Mutating a nanobody against the gliding motility lipoprotein GldH

Target, GldH: MHDEPWPIPCFFYLDPYLCKKFRLKKGILNYISFFVLLTSYLVLPSCGTVDVFEKNATIPKQVWKSSFKPEITFTIAPNDTARYNIFIVIRHTDAYRYKNIWLNVQTESPGGVVNNQPLNLQLATDNKGWLGSGMDDIFEHRILITNPHDPQRLSPGVYRFKLENIMREDPLKHVMNVGIRLEKAP

Starting nanobody, numbered sequentially along the chain: QVQLVESGGGLVQAGGSLRLSCAASESFLSGTNNGWFRQAPGPEREFVATIERSDGDPYYRNSVKGRFTISRDNAKNTVYLQMNNMKPEDTAVYYCAAFRDTPSPIFLSQFYWGQGTQVTVSS

Predicted complex (target, then binder):
């Protein structure tokens, strides 16, 4: 669906600058209709071709105790043949005191296999500051934790992600939300 | 090729202590994050402790905080896991690992692993 080219009227005939010029002389109503159609077309591609599933947990009072291990569950449908990219989502205030965050991600797969993986997630650099998207004093990071060149097919069933803060500061201040985001790979 | 070799495993009584060592064939350990993982009978491979490549800052699974200490001796190219006040649930094969910073594959495919050393805690 994404990237489906719309045949721009400027090509149908022959003259890439033609159609807009003489339509403009005809009146503002035609221009408004063309603009509305164009904006509607742009909105359609904004949906993209990738199914996205994101779930976030709120950290109470923005103080993340290491004993608080939010669990995030996704269900993969029996007929789902897609491969997935998996992201950790972190939202924090600008008062967060570290350039990174260490988490243990426990993943329980259908069939009962449990993996634990410590991750060192970079949130800032000295020369760029916060690496995520920010508004006011809130920053969000969507950090890919799977190999983008080898996205994984997920077996049907329930996946449970348990997120454990393993930073030395306990409780860890200024973290608002933590989550898991699944995107179907193209 | 870099090899990681664990030693120091064995049998210990509950409440006892044991020190694991992980030696590398090269100075590889100082350039990577280093860690200890364990696998008991069953499906879970469990993160235990990691030490950060740059500062040597340690990070622990909550169930072992205050009991276990990871350390690194760069001159000996060796990582240690001091395990105190051991419990029967600490019984597992312990693996040394070396890994780079994120992003990394979630399923452990880009870790360098040792062969493992058995630790058994008797009640």
């Amino acid at each position: 669906m994404h990237d489906e080219p719309w045949p721009i009227p400027c090509f149908f005939y022959l003259d890439p600058y033609l159609c807009k010029k003489f339509r403009l002389k005809k009146g503002i109503l035609n221009y408004i209709s063309f603009f509305v159609l164009l904006t509607s077309y742009l909105v359609l591609p904004s949906c993209g071709t990738v199914d996205v599933f994101e779930k976030n947990a709120t950290i109470p009072k923005q103080v993340w105790k290491s004993s608080f291990k939010p669990e995030i569950t996704f269900t993969i449908a029996p007929n789902d043949t897609a491969r997935y990219n998996i992201f950790i989502v972190i939202r924090h205030t600008d008062a967060y005191r570290y350039k990174n965050i260490w988490l243990n991600v426990q993943t329980e797969s259908p069939g009962g296999v449990v993996n634990n993986q410590p991750l060192n997630l970079q949130l800032a650099t000295d020369n760029k500051g916060w690496l995520g998207s920010g508004m006011d004093d809130i920053f969000e990071h969507r950090i890919l934790i799977t190999n983008p060149h080898d996205p994984q097919r997920l077996s049907p069933g329930v996946y449970r992600f348990k997120l454990e803060n393993i930073m030395r500061e306990d409780p860890l201040k200024h973290v608002m939300n933590v989550g898991i985001r699944l995107e179907k790979a193209p | 090729q870099v090899q990681l070799v664990e030693s120091g495993g064995g049998l210990v009584q509950a409440g006892g202590s044991l020190r694991l060592s992980c030696a590398a064939s090269e100075s590889f350990l100082s350039g990577t994050n280093n860690g200890w993982f364990r696998q008991a009978p069953g499906p879970e491979r469990e993160f235990v402790a990691t030490i950060e490549r740059s500062d040597g800052d340690p990070y622990y699974r909550n169930s072992v905080k205050g009991r276990f200490t990871i350390s690194r001796d760069n001159a000996k190219n060796t990582v240690y896991l001091q395990m105190n006040n051991m419990k029967p649930e600490d019984t597992a094969v312990y693996y040394c690992a070396a890994f780079r910073d994120t992003p990394s594959p979630i399923f452990l495919s880009q870790f360098y692993w040792g062969q493992g050393t058995q630790v058994t805690v008797s009640s």

All structures and outcomes here come from computed predictions, and none from measurement.

Modelling D101Q suggests poorer binding to the target. The binder's Asp101, in CDR3, only grazes the target's Asn120, and with glutamine the complex has no reliable pose. Losing the charge may matter, but so faint a contact explains little. The starting nanobody remains the working design.

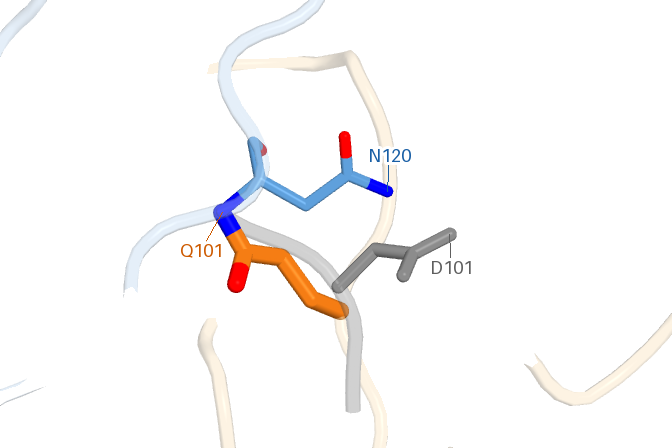
D101Q overlaid on the earlier pose near target Asn120, with the old side chain gray, the new one orange and target residues blue. Throughout, dashed lines are the polar contacts of just the one model drawn; the text goes by what most predictions agree on, which may be fewer bonds.

The predicted change in binding for Y59F is a decrease. Tyr59, in the binder's CDR2, rests against target Trp102, Ile166, Met167 and Arg168. Phenylalanine keeps the ring, yet the variant cannot be placed with confidence. The hydroxyl is the only difference, so it probably contributes something beyond packing. Tyrosine stays.

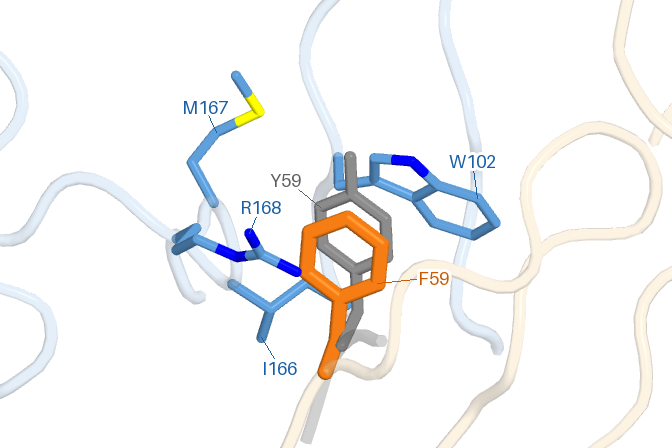
Y59F with target Trp102, Ile166, Met167 and Arg168.

If we introduce D101Y, we expect looser binding. A large aromatic ring replaces the aspartate that brushes target Asn120, and no dependable pose emerges. Two quite different neutral residues have now lost ground here, hinting that the short acidic side chain helps, perhaps by shaping CDR3. Asp101 is retained.

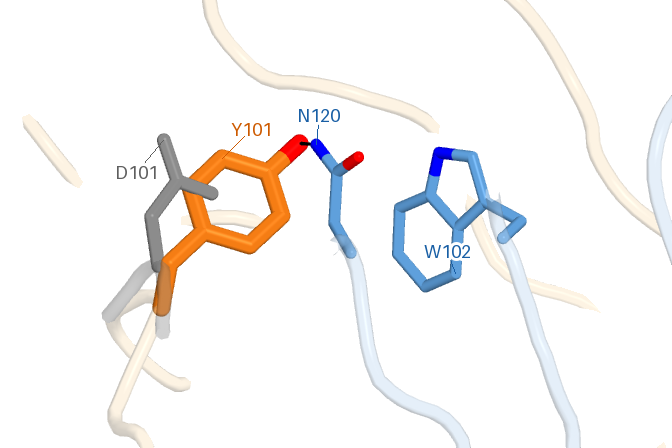
D101Y with target Trp102 and Asn120.

The calculations indicate that F111W disfavors complex formation. The binder's Phe111, in CDR3, makes only light contact with target Gln117, and the tryptophan variant's pose is uncertain. The larger ring may fit poorly, though the contacts do not show why. The mutation is dropped.

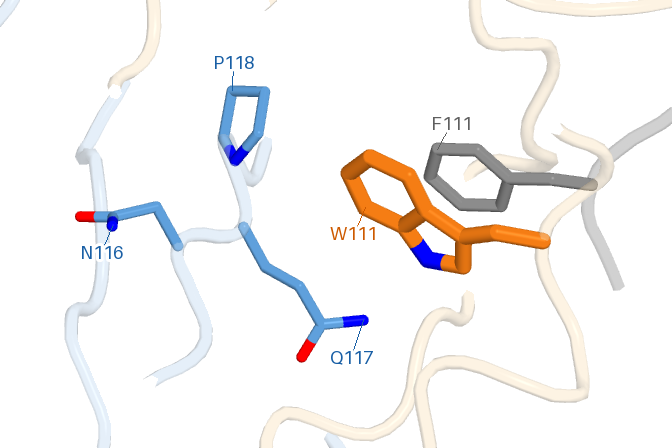
F111W with target Asn116, Gln117 and Pro118.

With L108A, predicted binding improves over the working design. Leu108 in CDR3 lies against target Gln117, whereas alanine has no persistent target contact. The binder's Phe99 also loses its packing on target Trp102. Lost contacts do not explain a gain, but removing bulk beside a polar glutamine may let the loop settle better. L108A joins the working design.

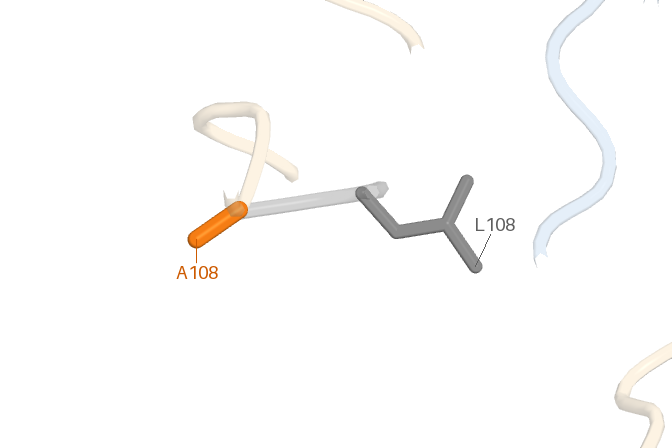
L108A, with the old binder overlaid on the new pose and no target residue close enough to draw.

If F99V is applied, binding is predicted to go down sharply. In the working design, Phe99 of CDR3 packs against target Pro118, a favorable pairing of an aromatic face with a proline ring. With valine there is no reliable pose, plausibly because the short, branched side chain cannot cover that surface. Phe99 stays.

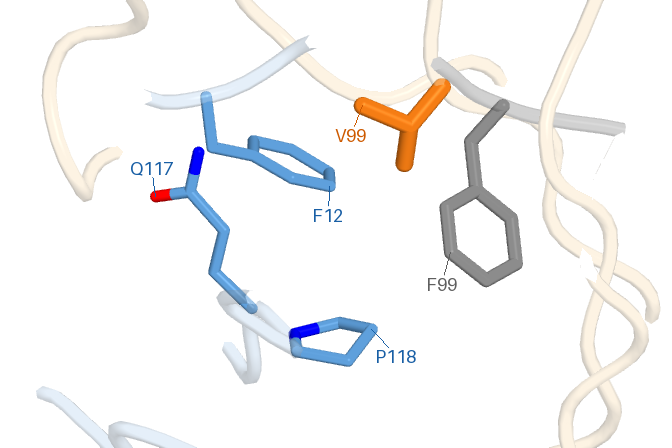
F99V with target Phe12, Gln117 and Pro118.

Modelling F107G suggests essentially unchanged binding. Phe107 in CDR3 leans on target Gln152, and glycine makes no lasting contact in its place. Since a whole ring can go at little cost, that contact seems dispensable. With no gain, the mutation is not carried forward.

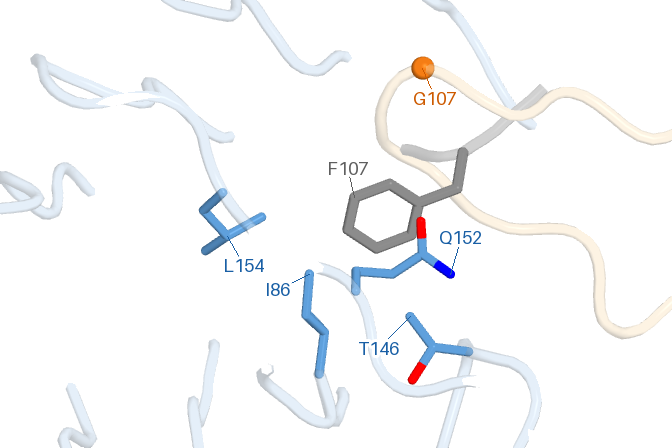
F107G with target Ile86, Thr146, Gln152 and Leu154.

For E52D, the predicted change in binding is an increase. Glu52 in CDR2 packs against target Trp102. Aspartate keeps that packing and adds a hydrogen bond to the same tryptophan, while the binder's Tyr59 gives up a hydrogen bond it had been making there. Being one methylene shorter probably positions the carboxylate better and leaves less flexibility to lose on binding. E52D enters the working design.

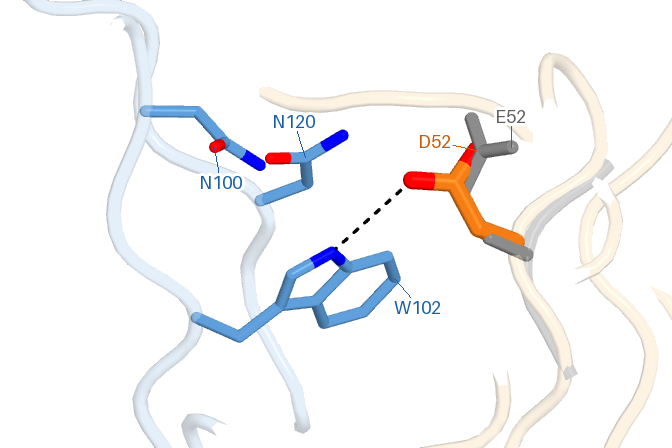
E52D with target Asn100, Trp102 and Asn120.

If we introduce T50S and T102V together, we expect much looser binding. The binder's Thr50, in CDR2, sits against target Trp102, and the binder's Thr102, in CDR3, against target Leu121. Serine removes a methyl group from the first, and valine swaps a hydroxyl for a methyl in the second. The pair leaves no trustworthy pose, and either mutation could be responsible. Neither is kept.

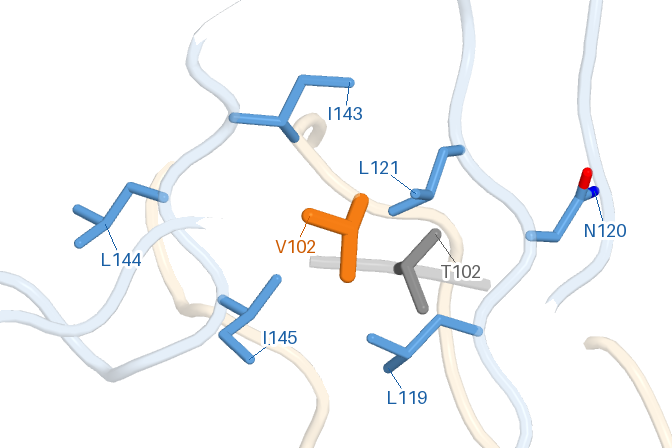
T102V with target Leu119, Asn120, Leu121, Ile143, Leu144 and Ile145.

The calculations indicate that A108F strongly disfavors complex formation. Ala108 has no regular contact with the target, and putting phenylalanine there leaves the pose unresolved. Alanine has now outperformed both leucine and phenylalanine, which suggests this CDR3 position has little room for bulk. Alanine stays.

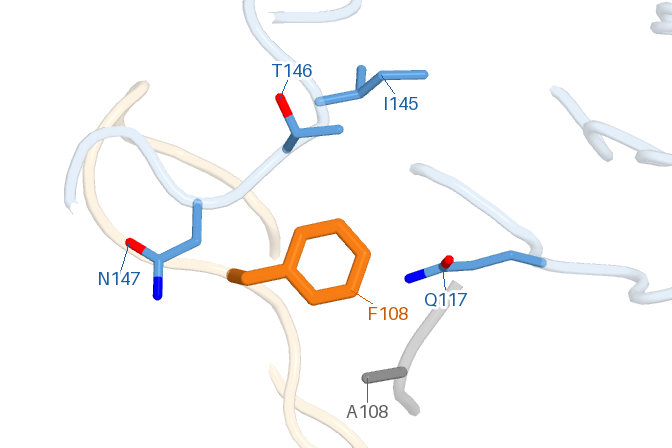
A108F overlaid on the earlier pose, with target Gln117, Ile145, Thr146 and Asn147.

With T50W and Y59S, predicted binding falls far below the working design. Both CDR2 residues pack against target Trp102, and Tyr59 also covers Ile166, Met167 and Arg168. The variant, which has no convincing pose, adds a large ring at position 50 and removes one at 59. Crowding, lost packing or both could account for the drop, and the pair is discarded.

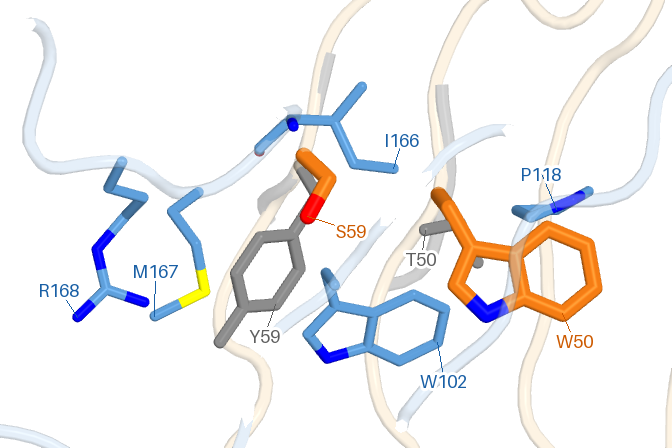
T50W and Y59S overlaid on the earlier pose, with target Trp102, Pro118, Ile166, Met167 and Arg168.

If N33Y and P103S are applied, binding is predicted to go down. Asn33 in CDR1 rests on target Trp102, but the nanobody now takes a different pose, with Tyr33 against target Asn147 and His149. In CDR3, Pro103 skims target Leu144 and Ile145, while serine has no stable contact. A bulkier residue by the tryptophan or a more flexible loop could each cause the shift. Neither mutation is adopted.

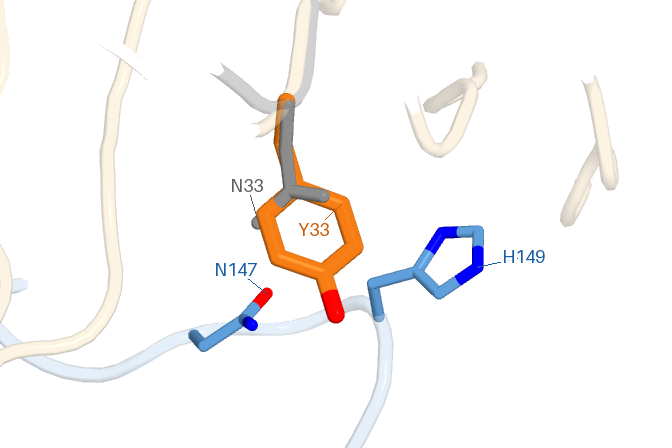
N33Y with target Asn147 and His149, the old binder overlaid on the new pose.

Modelling Y59D suggests much poorer binding. No reliable pose remains once aspartate replaces the ring lying across target Trp102, Ile166, Met167 and Arg168. An acid could in principle pair with that arginine, but it is probably a poor substitute against the nonpolar parts of this patch. Tyr59 is kept.

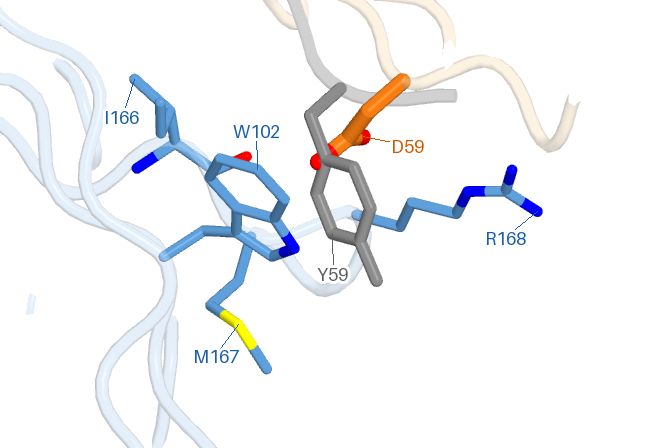
Y59D with target Trp102, Ile166, Met167 and Arg168.

The predicted change in binding for Y59W is a large decrease. Tryptophan offers more aromatic surface to the patch that Tyr59 covers, yet the complex cannot be modelled confidently. Taken with phenylalanine and aspartate, this suggests the site wants both tyrosine's ring size and its hydroxyl. The working design is unchanged.

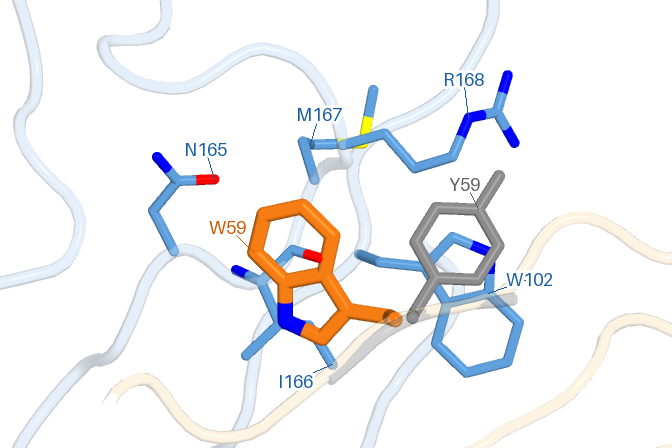
Y59W overlaid on the earlier pose, with target Trp102, Asn165, Ile166, Met167 and Arg168.

If we introduce T102L and I106G, both in CDR3, we expect tighter binding. The binder's Thr102 packs on target Leu121, whereas leucine reaches Leu119 and Ile145, a good hydrophobic match. Ile106 had packed against target Ile145 and formed a backbone-to-backbone hydrogen bond with it, while glycine merely grazes Asn147. The binder's Phe107 also leaves target Gln152. Glycine may free the loop so that leucine takes over at Ile145, but neither mutation is tested alone, so the credit goes to the pair. Both join the working design.

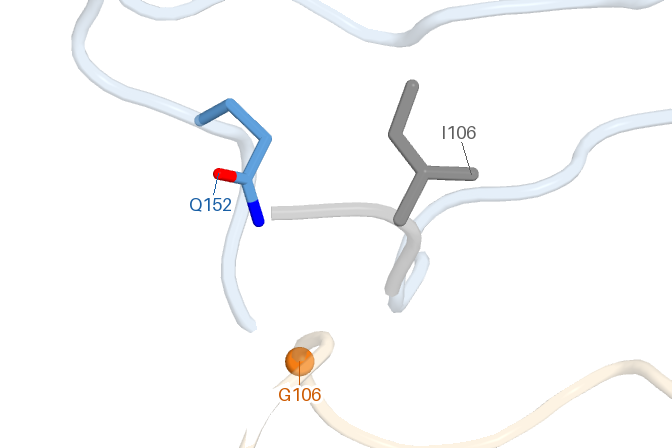
I106G with target Gln152, the old binder overlaid on the new pose.

The calculations indicate that L29F with F107L disfavors complex formation. Position 29, in CDR1, has no consistent target contact as either residue. Phe107 now packs against target Gln117, and leucine trades that for a glancing contact with Asn147. Lost packing or an indirect effect on CDR1 could be at work, but this variant cannot separate them. Both are dropped.

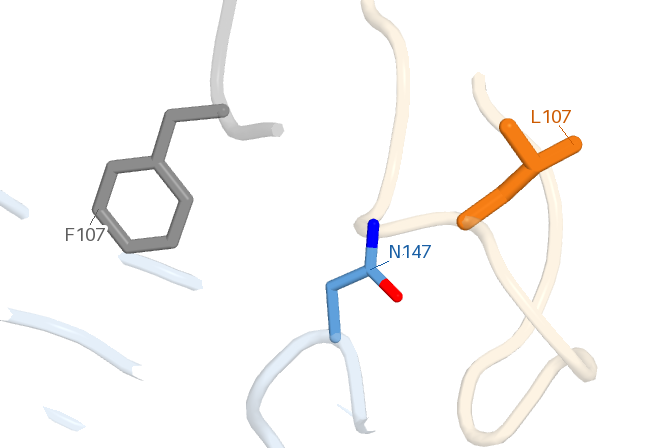
F107L with target Asn147, the old binder overlaid on the new pose.

With D57Q and P105L, predicted binding deteriorates greatly against the working design. Asp57 in CDR2 packs on target Arg168 and forms a salt bridge with it, and neutral glutamine keeps only the packing. In CDR3, Pro105's slight contact with target Asn147 gives way to equally slight ones with Leu144 and Pro148. The framework's Phe37 also loses its packing on target Asn116. The broken salt bridge is a plausible cause, though replacing proline could also disturb the loop. Neither is carried forward.

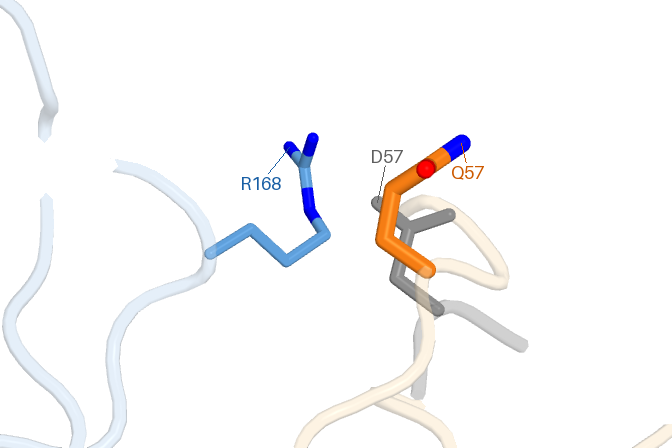
D57Q with target Arg168.

If F107L is applied alone, binding is predicted to stay about flat. The binder's Phe107 contact with target Gln117 is replaced by a faint one with Asn115, so the ring again looks dispensable. The earlier decline with L29F therefore probably comes from that mutation or from the combination. Phe107 stays.

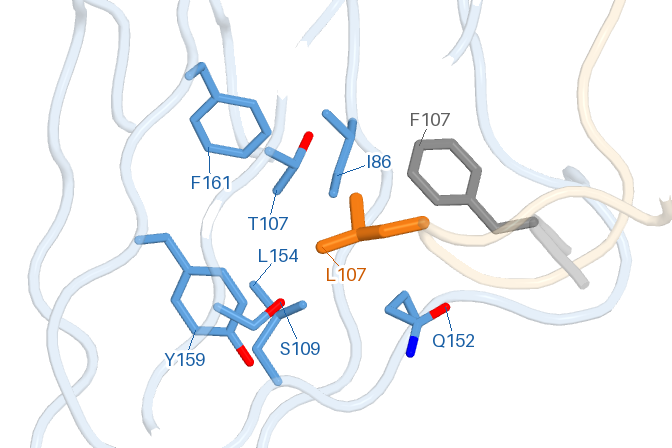
F107L with target Ile86, Thr107, Ser109, Gln152, Leu154, Tyr159 and Phe161, the old binder overlaid on the new pose.

The best design overall carries E52D, T102L, I106G and L108A. It is predicted to bind far better than the starting nanobody, although its modelled interface is only moderately confident.

Its sequence: QVQLVESGGGLVQAGGSLRLSCAASESFLSGTNNGWFRQAPGPEREFVATIDRSDGDPYYRNSVKGRFTISRDNAKNTVYLQMNNMKPEDTAVYYCAAFRDLPSPGFASQFYWGQGTQVTVSS

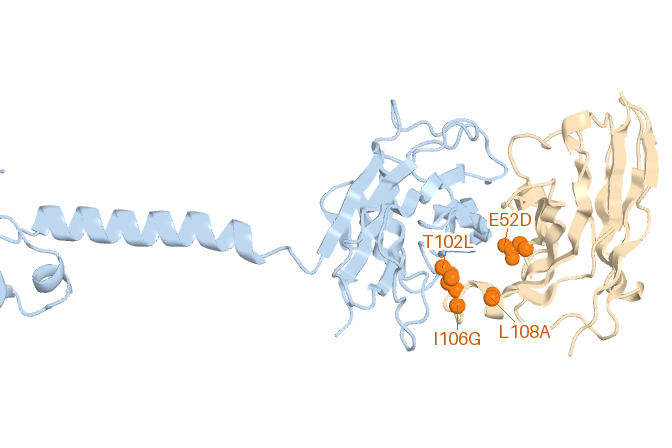
The whole final complex, with the target pale blue, the binder pale orange and the side chains that differ from the start as orange spheres.

The predictions favor a binder that surrounds the target's Trp102, here with Asn33, Thr50, Asp52, Tyr59 and Phe99. Position 52 does better with the shorter acid, which in the final model hydrogen bonds to target Trp102 and Asn120. Position 59 wants tyrosine, which also covers target Ile166, Met167 and Arg168 and hydrogen bonds to the arginine. Position 99 favors an aromatic ring against target Pro118. Keeping Asp57 paired with target Arg168, and small polar residues at 33 and 50, also looks prudent, though those positions were only changed in pairs.

The framework contributes too, but was never varied. Its Phe37 and Phe47 pack around target Pro118, Glu44 and Arg45 hydrogen bond to target Asn116, and Lys65 forms a salt bridge with target Asp170.

In CDR3, the predictions favor leucine at 102 against target Leu119 and Ile145, together with glycine at 106, and a small residue at 108. Position 107 is tolerant. They argue against replacing Tyr59 or Asp101, shrinking Phe99, or adding bulk at 108 or 111.